Designing a minibinder for a Sphingobacteriaceae sigma factor

The target is a sigma-70 family RNA polymerase sigma factor from Sphingobacteriaceae: MSERTKEELLFKKHYKSLCHFAWGMTSDMLAAEDVVSDAFLVYFNQKDRISEDETAIKNFLYSTVRFSCYNLARQRKIVNRYWEKNGYLDRYDSEIENNIIRSEVLAEILSIVATLPNACQQVFRKGYLEGLSNAEIAEEMGIRVNTVKTQKQRGMQVLIQKLNPEFLALFIFFIKN

The starting minibinder is: SELEEILAELSKEEKDLKQQLLNVFNDDDDDDDDDKDRLIIELAELIAQISMQMRMLRRMIEEEERRRQ

Predicted structure:
Amino acid sequence: MSERTKEELLFKKHYKSLCHFAWGMTSDMLAAEDVVSDAFLVYFNQKDRISEDETAIKNFLYSTVRFSCYNLARQRKIVNRYWEKNGYLDRYDSEIENNIIRSEVLAEILSIVATLPNACQQVFRKGYLEGLSNAEIAEEMGIRVNTVKTQKQRGMQVLIQKLNPEFLALFIFFIKN
Amino acid sequence: SELEEILAELSKEEKDLKQQLLNVFNDDDDDDDDDKDRLIIELAELIAQISMQMRMLRRMIEEEERRRQ
């Protein structure tokens, strides 16, 4: 089966349900479709680093869509609060800010994750993007739960140091809620 | 310049807050403490606010440099 046909089947299988999910979070059909389309682009650019298991792929796509939807809402709240305080609210187009958040946040996070040691990368993706618990990660990787916790801490330390702080806040809010 | 001095002060504050965030996140306590999670979120949001201020200041400095060209 060609890689193009495989990608088309994945898209057809999940696109509609992901759009319904994103629509429920954004209440904006154009934004929902854009978020879902971007999630597939993120997946295809990263698929060599993601499990080929269909459940893992589904969880990655849903986590990516959810993350993008939270980022849209959270970034708008942060920007509006800041500019209301400083008198700049009317000078910035929210459409431009939304496009930046969807593309740049995920791309930068995944780029930084790719610089981590393999064990850290796997723990990060399984825990934060695929939604596995620490116990599930430990079982899949054949390591102890405390090792999973330590690897998460190492990954977060790198993100705190290297990730754009506005993107970091969105990511932290996402993982703690 | 005045803008560059303000930017340097914010950069120092950002670094200090990042270190505080690292210390809280790496704290070897147990765990799923809601107070710890709230502090982590609050520190991250404060760092983001400072970063947004710095981004705006950099734009203002760049605009002044462009006008002088």

Every structure and binding outcome here comes from computation, not measurement.

Do I40M and E63G reduce the binder's affinity for the target? No, predicted affinity increases. On the binder's second helix, Ile40 touches the target's Ile172, while the longer, flexible Met40 also reaches its Lys176. Position 63 makes no steady contact before or after. Methionine's reach may be the reason, though the mutations are not tested separately. This candidate becomes the parent for further mutations.

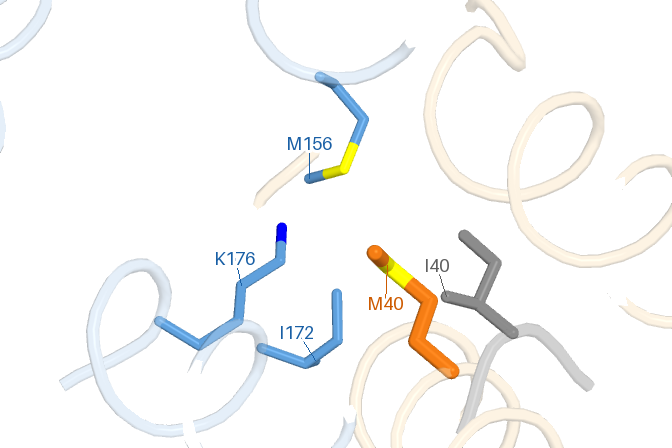
I40M beside the target's Met156, Ile172 and Lys176, with the old side chain gray, the new one orange and target residues blue. Only one of the repeated predictions is pictured each time, with dashes for its possible hydrogen bonds; the description keeps to bonds found in a majority of the models.

What happens if we go with L22H and A48I? Predicted binding gets much weaker, with no reliable placement on the target. In the parent, Leu22 on the first helix lies against the target's Gln157 and Ile160, and Ala48 on the second against its Glu166. Histidine may be too polar for the first site, or branched isoleucine too bulky for the second. The parent stays.

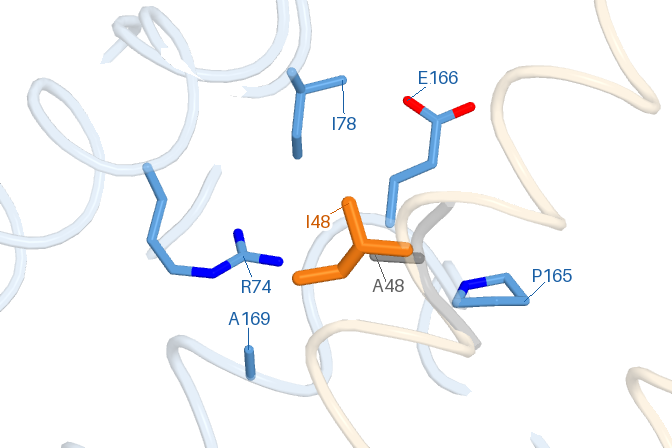
A48I, laid onto the parent's pose, near the target's Arg74, Pro165, Glu166 and Ala169.

Is a candidate with L21M, F25M and D37S likely to gain or lose affinity? It is predicted to lose a great deal, and its pose becomes uncertain. The parent's Leu21 meets the target's Ile160 and Leu168, Phe25 covers its Lys152, Gln153 and Met156, and Asp37 forms a salt bridge with its Lys176. Flexible methionines may fill the first helix's sites less snugly, and serine carries no charge.

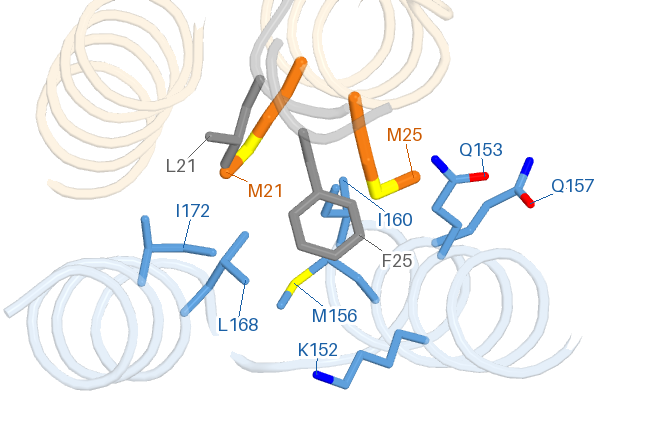
F25M and L21M near the target's Lys152, Gln153, Met156, Ile160 and Leu168.

Do K18E, S51E and R55L improve binding, or are they a liability? They are a severe predicted liability, leaving no dependable pose. The parent's Lys18 touches the target's Ile160 and Pro165, Ser51 also meets that proline, and Arg55 pairs with the target's Glu166. Removing that positive partner while adding glutamate nearby could leave like charges facing each other.

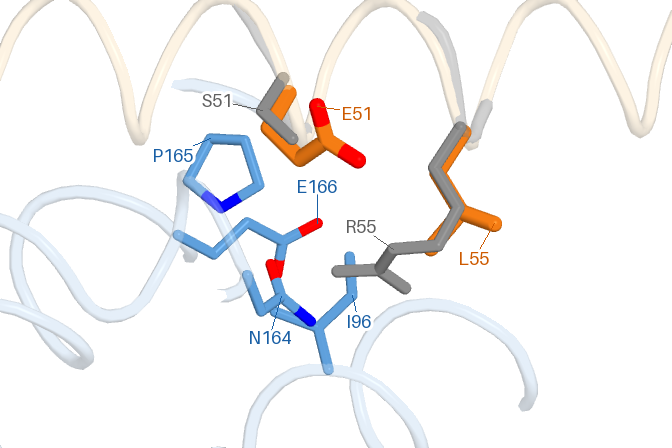
S51E and R55L, laid onto the parent's pose, near the target's Pro165 and Glu166.

Do N26P, D31S and E45P reduce affinity? Yes, predicted affinity falls sharply, and the binder cannot be placed with confidence. The parent's Asn26 touches the target's Gln153, while Glu45 hydrogen-bonds to its Tyr70 and forms a salt bridge with its Arg74. Asp31, in the binder's loop, has no steady partner. Proline lacks a backbone NH, so one in each helix probably distorts the binder besides removing those bonds.

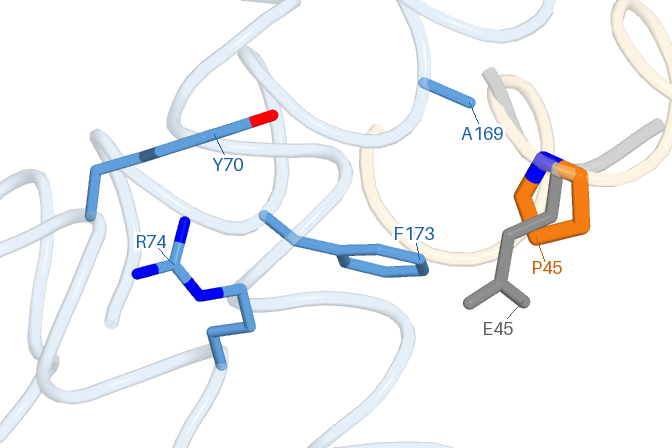
E45P near the target's Tyr70 and Arg74.

What happens with F25V and A48Q? Predicted binding gets weaker, and the pose shifts. Val25 still touches the target's Met156 and picks up Ile160, but lets go of Lys152 and Gln153. Gln48 adds a hydrogen bond to the backbone of the target's Glu166 and touches its Ala169. These gains apparently cannot repay the lost ring or the repositioning.

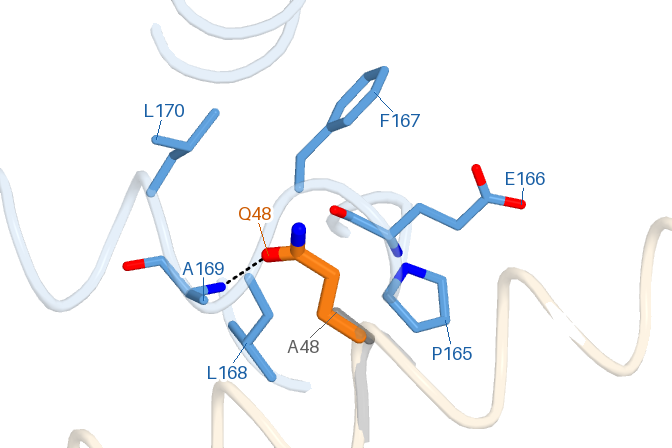
A48Q near the target's Glu166 and Ala169, with the parent laid onto the new pose.

Should E14D, K18E and D37M gain or lose affinity? The prediction is a loss. On the first helix, the shorter Asp14 no longer reaches the target's Pro165, and Glu18 also leaves that proline while keeping Ile160. Met37 still rests on the target's Lys176 but cannot form a salt bridge. Any of these could contribute, though K18E evidently does not always abolish the pose.

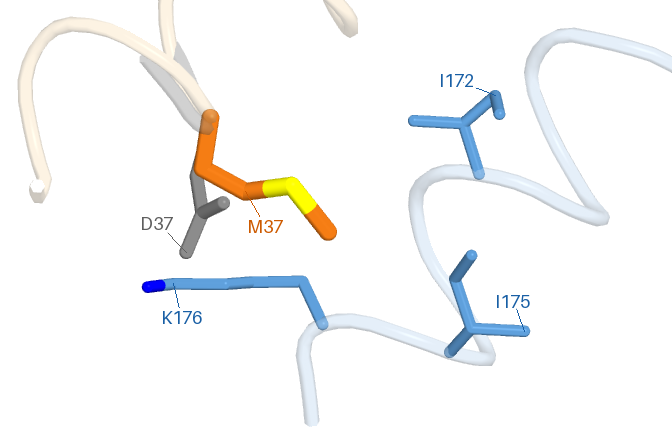
D37M near the target's Ile172 and Lys176, with the parent laid onto the new pose.

Are L22F, E45R, A48I and M52L an improvement or a liability? A major liability in the prediction, with no trustworthy pose. Arg45 puts a positive charge where glutamate paired with the target's Arg74, so repulsion is plausible. The candidate also enlarges interface residues 22 and 48 and replaces Met52, which lay against the target's Ile78, Tyr82 and Glu166, so the blame cannot be assigned.

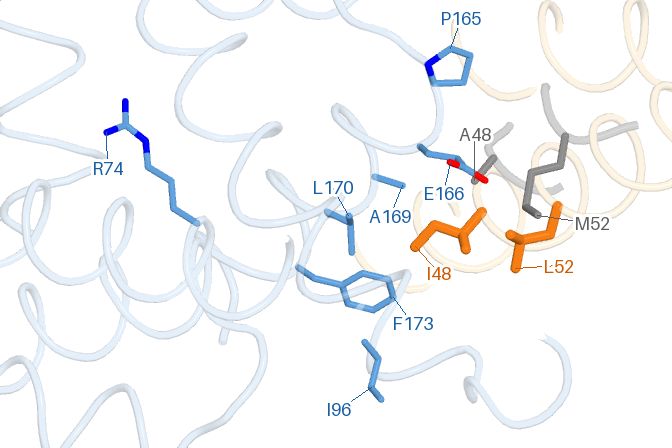
M52L and A48I near the target's Arg74, Pro165, Glu166 and Ala169.

Do F25V and A48Y reduce affinity? Yes, predicted affinity drops steeply, and no convincing pose remains. This differs from the earlier F25V candidate only at position 48, so tyrosine fares worse there than glutamine. Its rigid ring probably cannot fit where alanine sits against the target's Glu166.

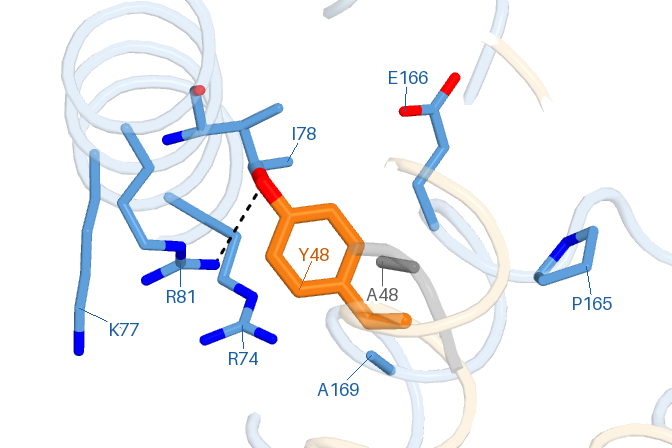
A48Y near the target's Arg74, Ile78, Glu166 and Ala169.

What happens if we choose D37N, L39R, R58E and R59Q? Predicted binding improves. Asn37 stays against the target's Lys176 without the salt bridge. Gln59 gives up arginine's contact with the target's Tyr92 and its salt bridge to Glu95, while positions 39 and 58 have no steady contacts either way. The contacts do not explain the gain, but both bridges appear dispensable. This is the new parent.

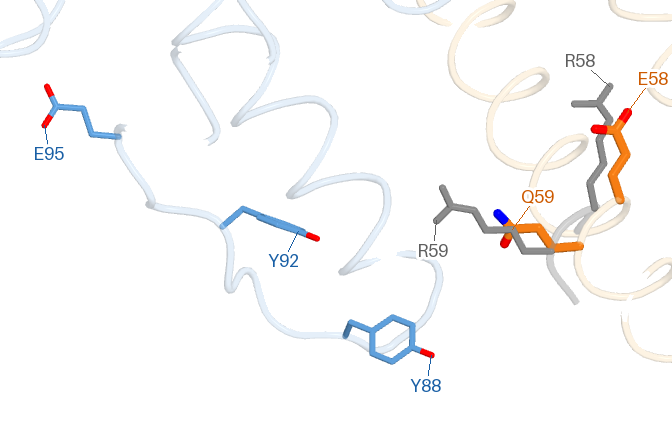
R59Q and R58E near the target's Tyr88, Tyr92 and Glu95.

Are L21Q, L22N, R55Y and M56D likely to gain or lose affinity? They are expected to lose heavily, with the binder's placement unresolved. Both leucines rest on the target's Ile160, and polar amides probably cover it poorly. On the second helix, Tyr55 cannot keep the salt bridge to the target's Glu166, and Asp56 puts a charge where methionine met its Tyr82.

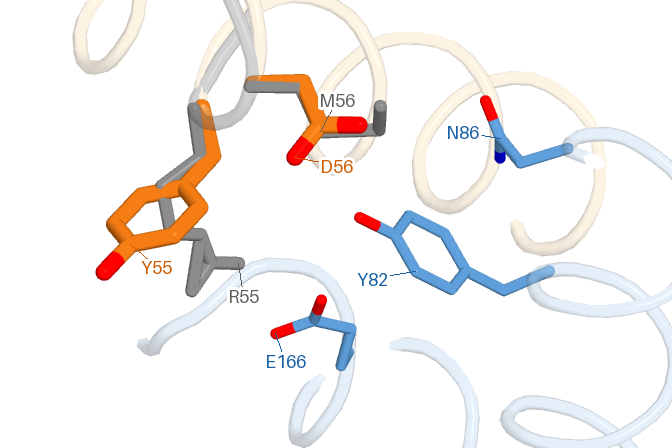
R55Y and M56D, laid onto the parent's pose, near the target's Tyr82 and Glu166.

Do E45D, M52H and R55F help binding or hinder it? They improve predicted binding, and the pose shifts. Asp45 keeps the salt bridge to the target's Arg74 and hydrogen-bonds to its Tyr70. His52 leaves the target's Ile78, Tyr82 and Glu166 for Phe67. Phe55 trades the bridge with Glu166 for the target's Asn59, Phe60 and Ser63, and the binder's Met56 now meets Phe60 too. The rings seem to suit this aromatic surface, although the earlier candidate with Tyr55 shows that a ring is no guarantee. All three are carried forward.

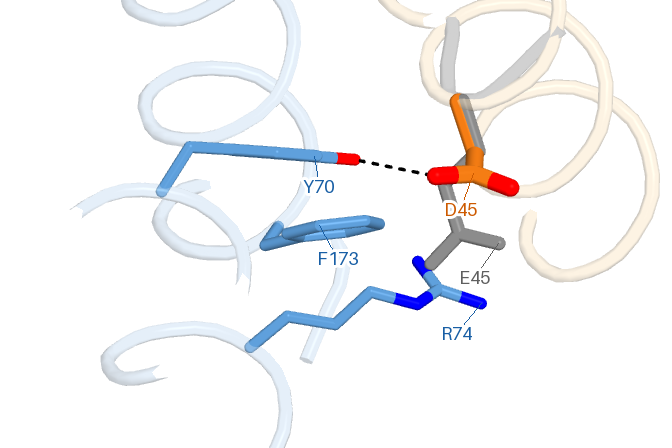
E45D near the target's Tyr70, Arg74 and Phe173, with the parent laid onto the new pose.

Do Q49M and R66E reduce affinity? No, predicted affinity rises. Met49 only grazes the target's Phe67, which glutamine lay against. Near the end of the second helix, Glu66 keeps arginine's hydrogen bond to the target's Ser51 and loses its contact with Asp53, but adds a bond to the backbone of the target's Glu52. A carboxylate can accept backbone NH bonds, which may suit this loop. The pair joins the parent.

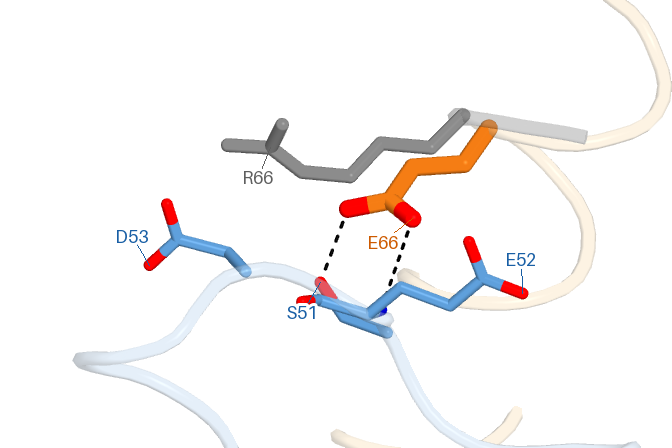
R66E beside the target's Ser51, Glu52 and Asp53.

What happens with L21I and M60F? Predicted binding weakens. Ile21 keeps the target's Ile160 and adds Ile172, while Phe60 on the binder keeps the target's Arg49 and adds Ile50. Elsewhere, however, the binder's Phe25 loses the target's Lys176, and Ile41 loses its Asn177. The new shapes may win local contacts at the expense of the overall fit, so the parent is kept.

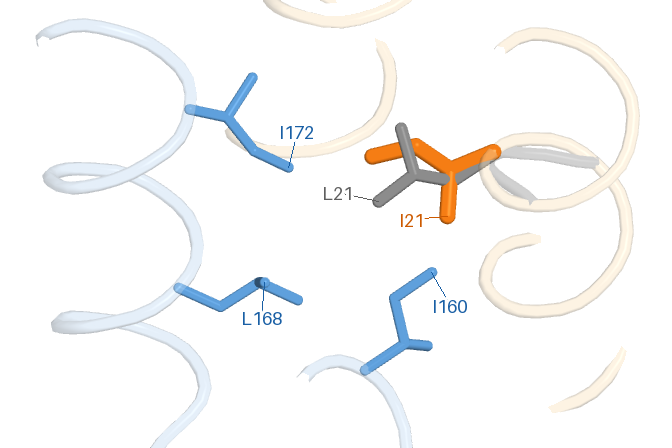
L21I near the target's Ile160, Leu168 and Ile172.

Would L22F, F25L, Q59Y and E66N gain or lose affinity? They are predicted to lose a lot. Tyr59 settles against the target's Ile50, Ala56 and Phe60, which glutamine only brushed. But Phe22 loses the target's Ile160, Leu25 loses its Lys152 and Lys176, and Asn66 gives up both hydrogen bonds to its loop. The binder's Asp45 also loses its bond to the target's Tyr70. One better-filled site apparently cannot offset these scattered losses.

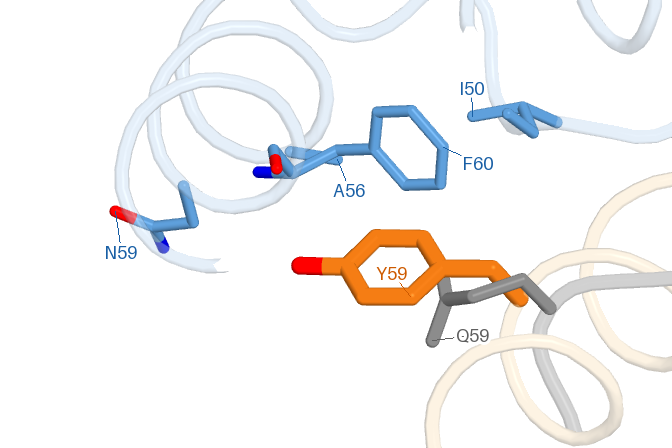
Q59Y near the target's Ile50, Ala56, Asn59 and Phe60.

The best design is therefore the candidate that added Q49M and R66E, predicted to bind far better than the start and with a confidently modelled interface: SELEEILAELSKEEKDLKQQLLNVFNDDDDDDDDDKNRRMIELADLIAMISHQMFMLEQMIEGEEERRQ

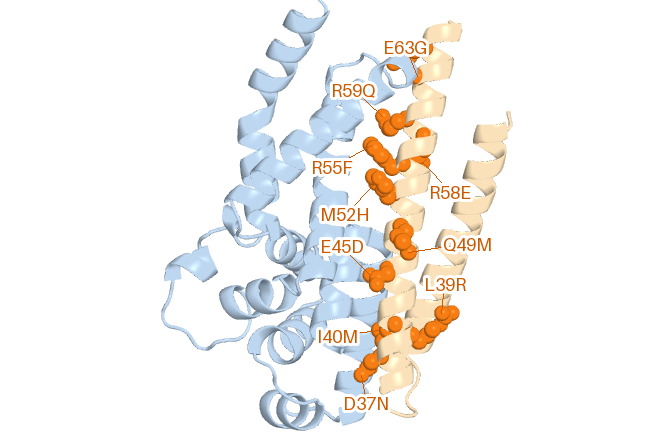
The final complex, with the target pale blue, the binder pale orange and side chains that differ from the start as orange spheres.

So what does this target want? Since mutations came in groups, most single preferences are inferences. On the first helix, the predictions favor leucines at 21 and 22 against the target's Ile160, and phenylalanine at 25 over its Lys152, Gln153 and Met156. On the second, they favor methionine at 40 against the target's Ile172 and Lys176, an acid at 45 for its Tyr70 and Arg74, and small residues at 48 and 51 beside its Pro165. Farther along, they favor His52, Phe55 and Met56 on the target's Phe60 and Phe67 surface, and glutamate at 66 for its Ser51 loop.

They disfavor helix prolines, bulk at 48, a positive charge at 45, polar residues at 21 and 22, and losing the ring at 25. The original salt bridges from 37, 55 and 59 appear optional.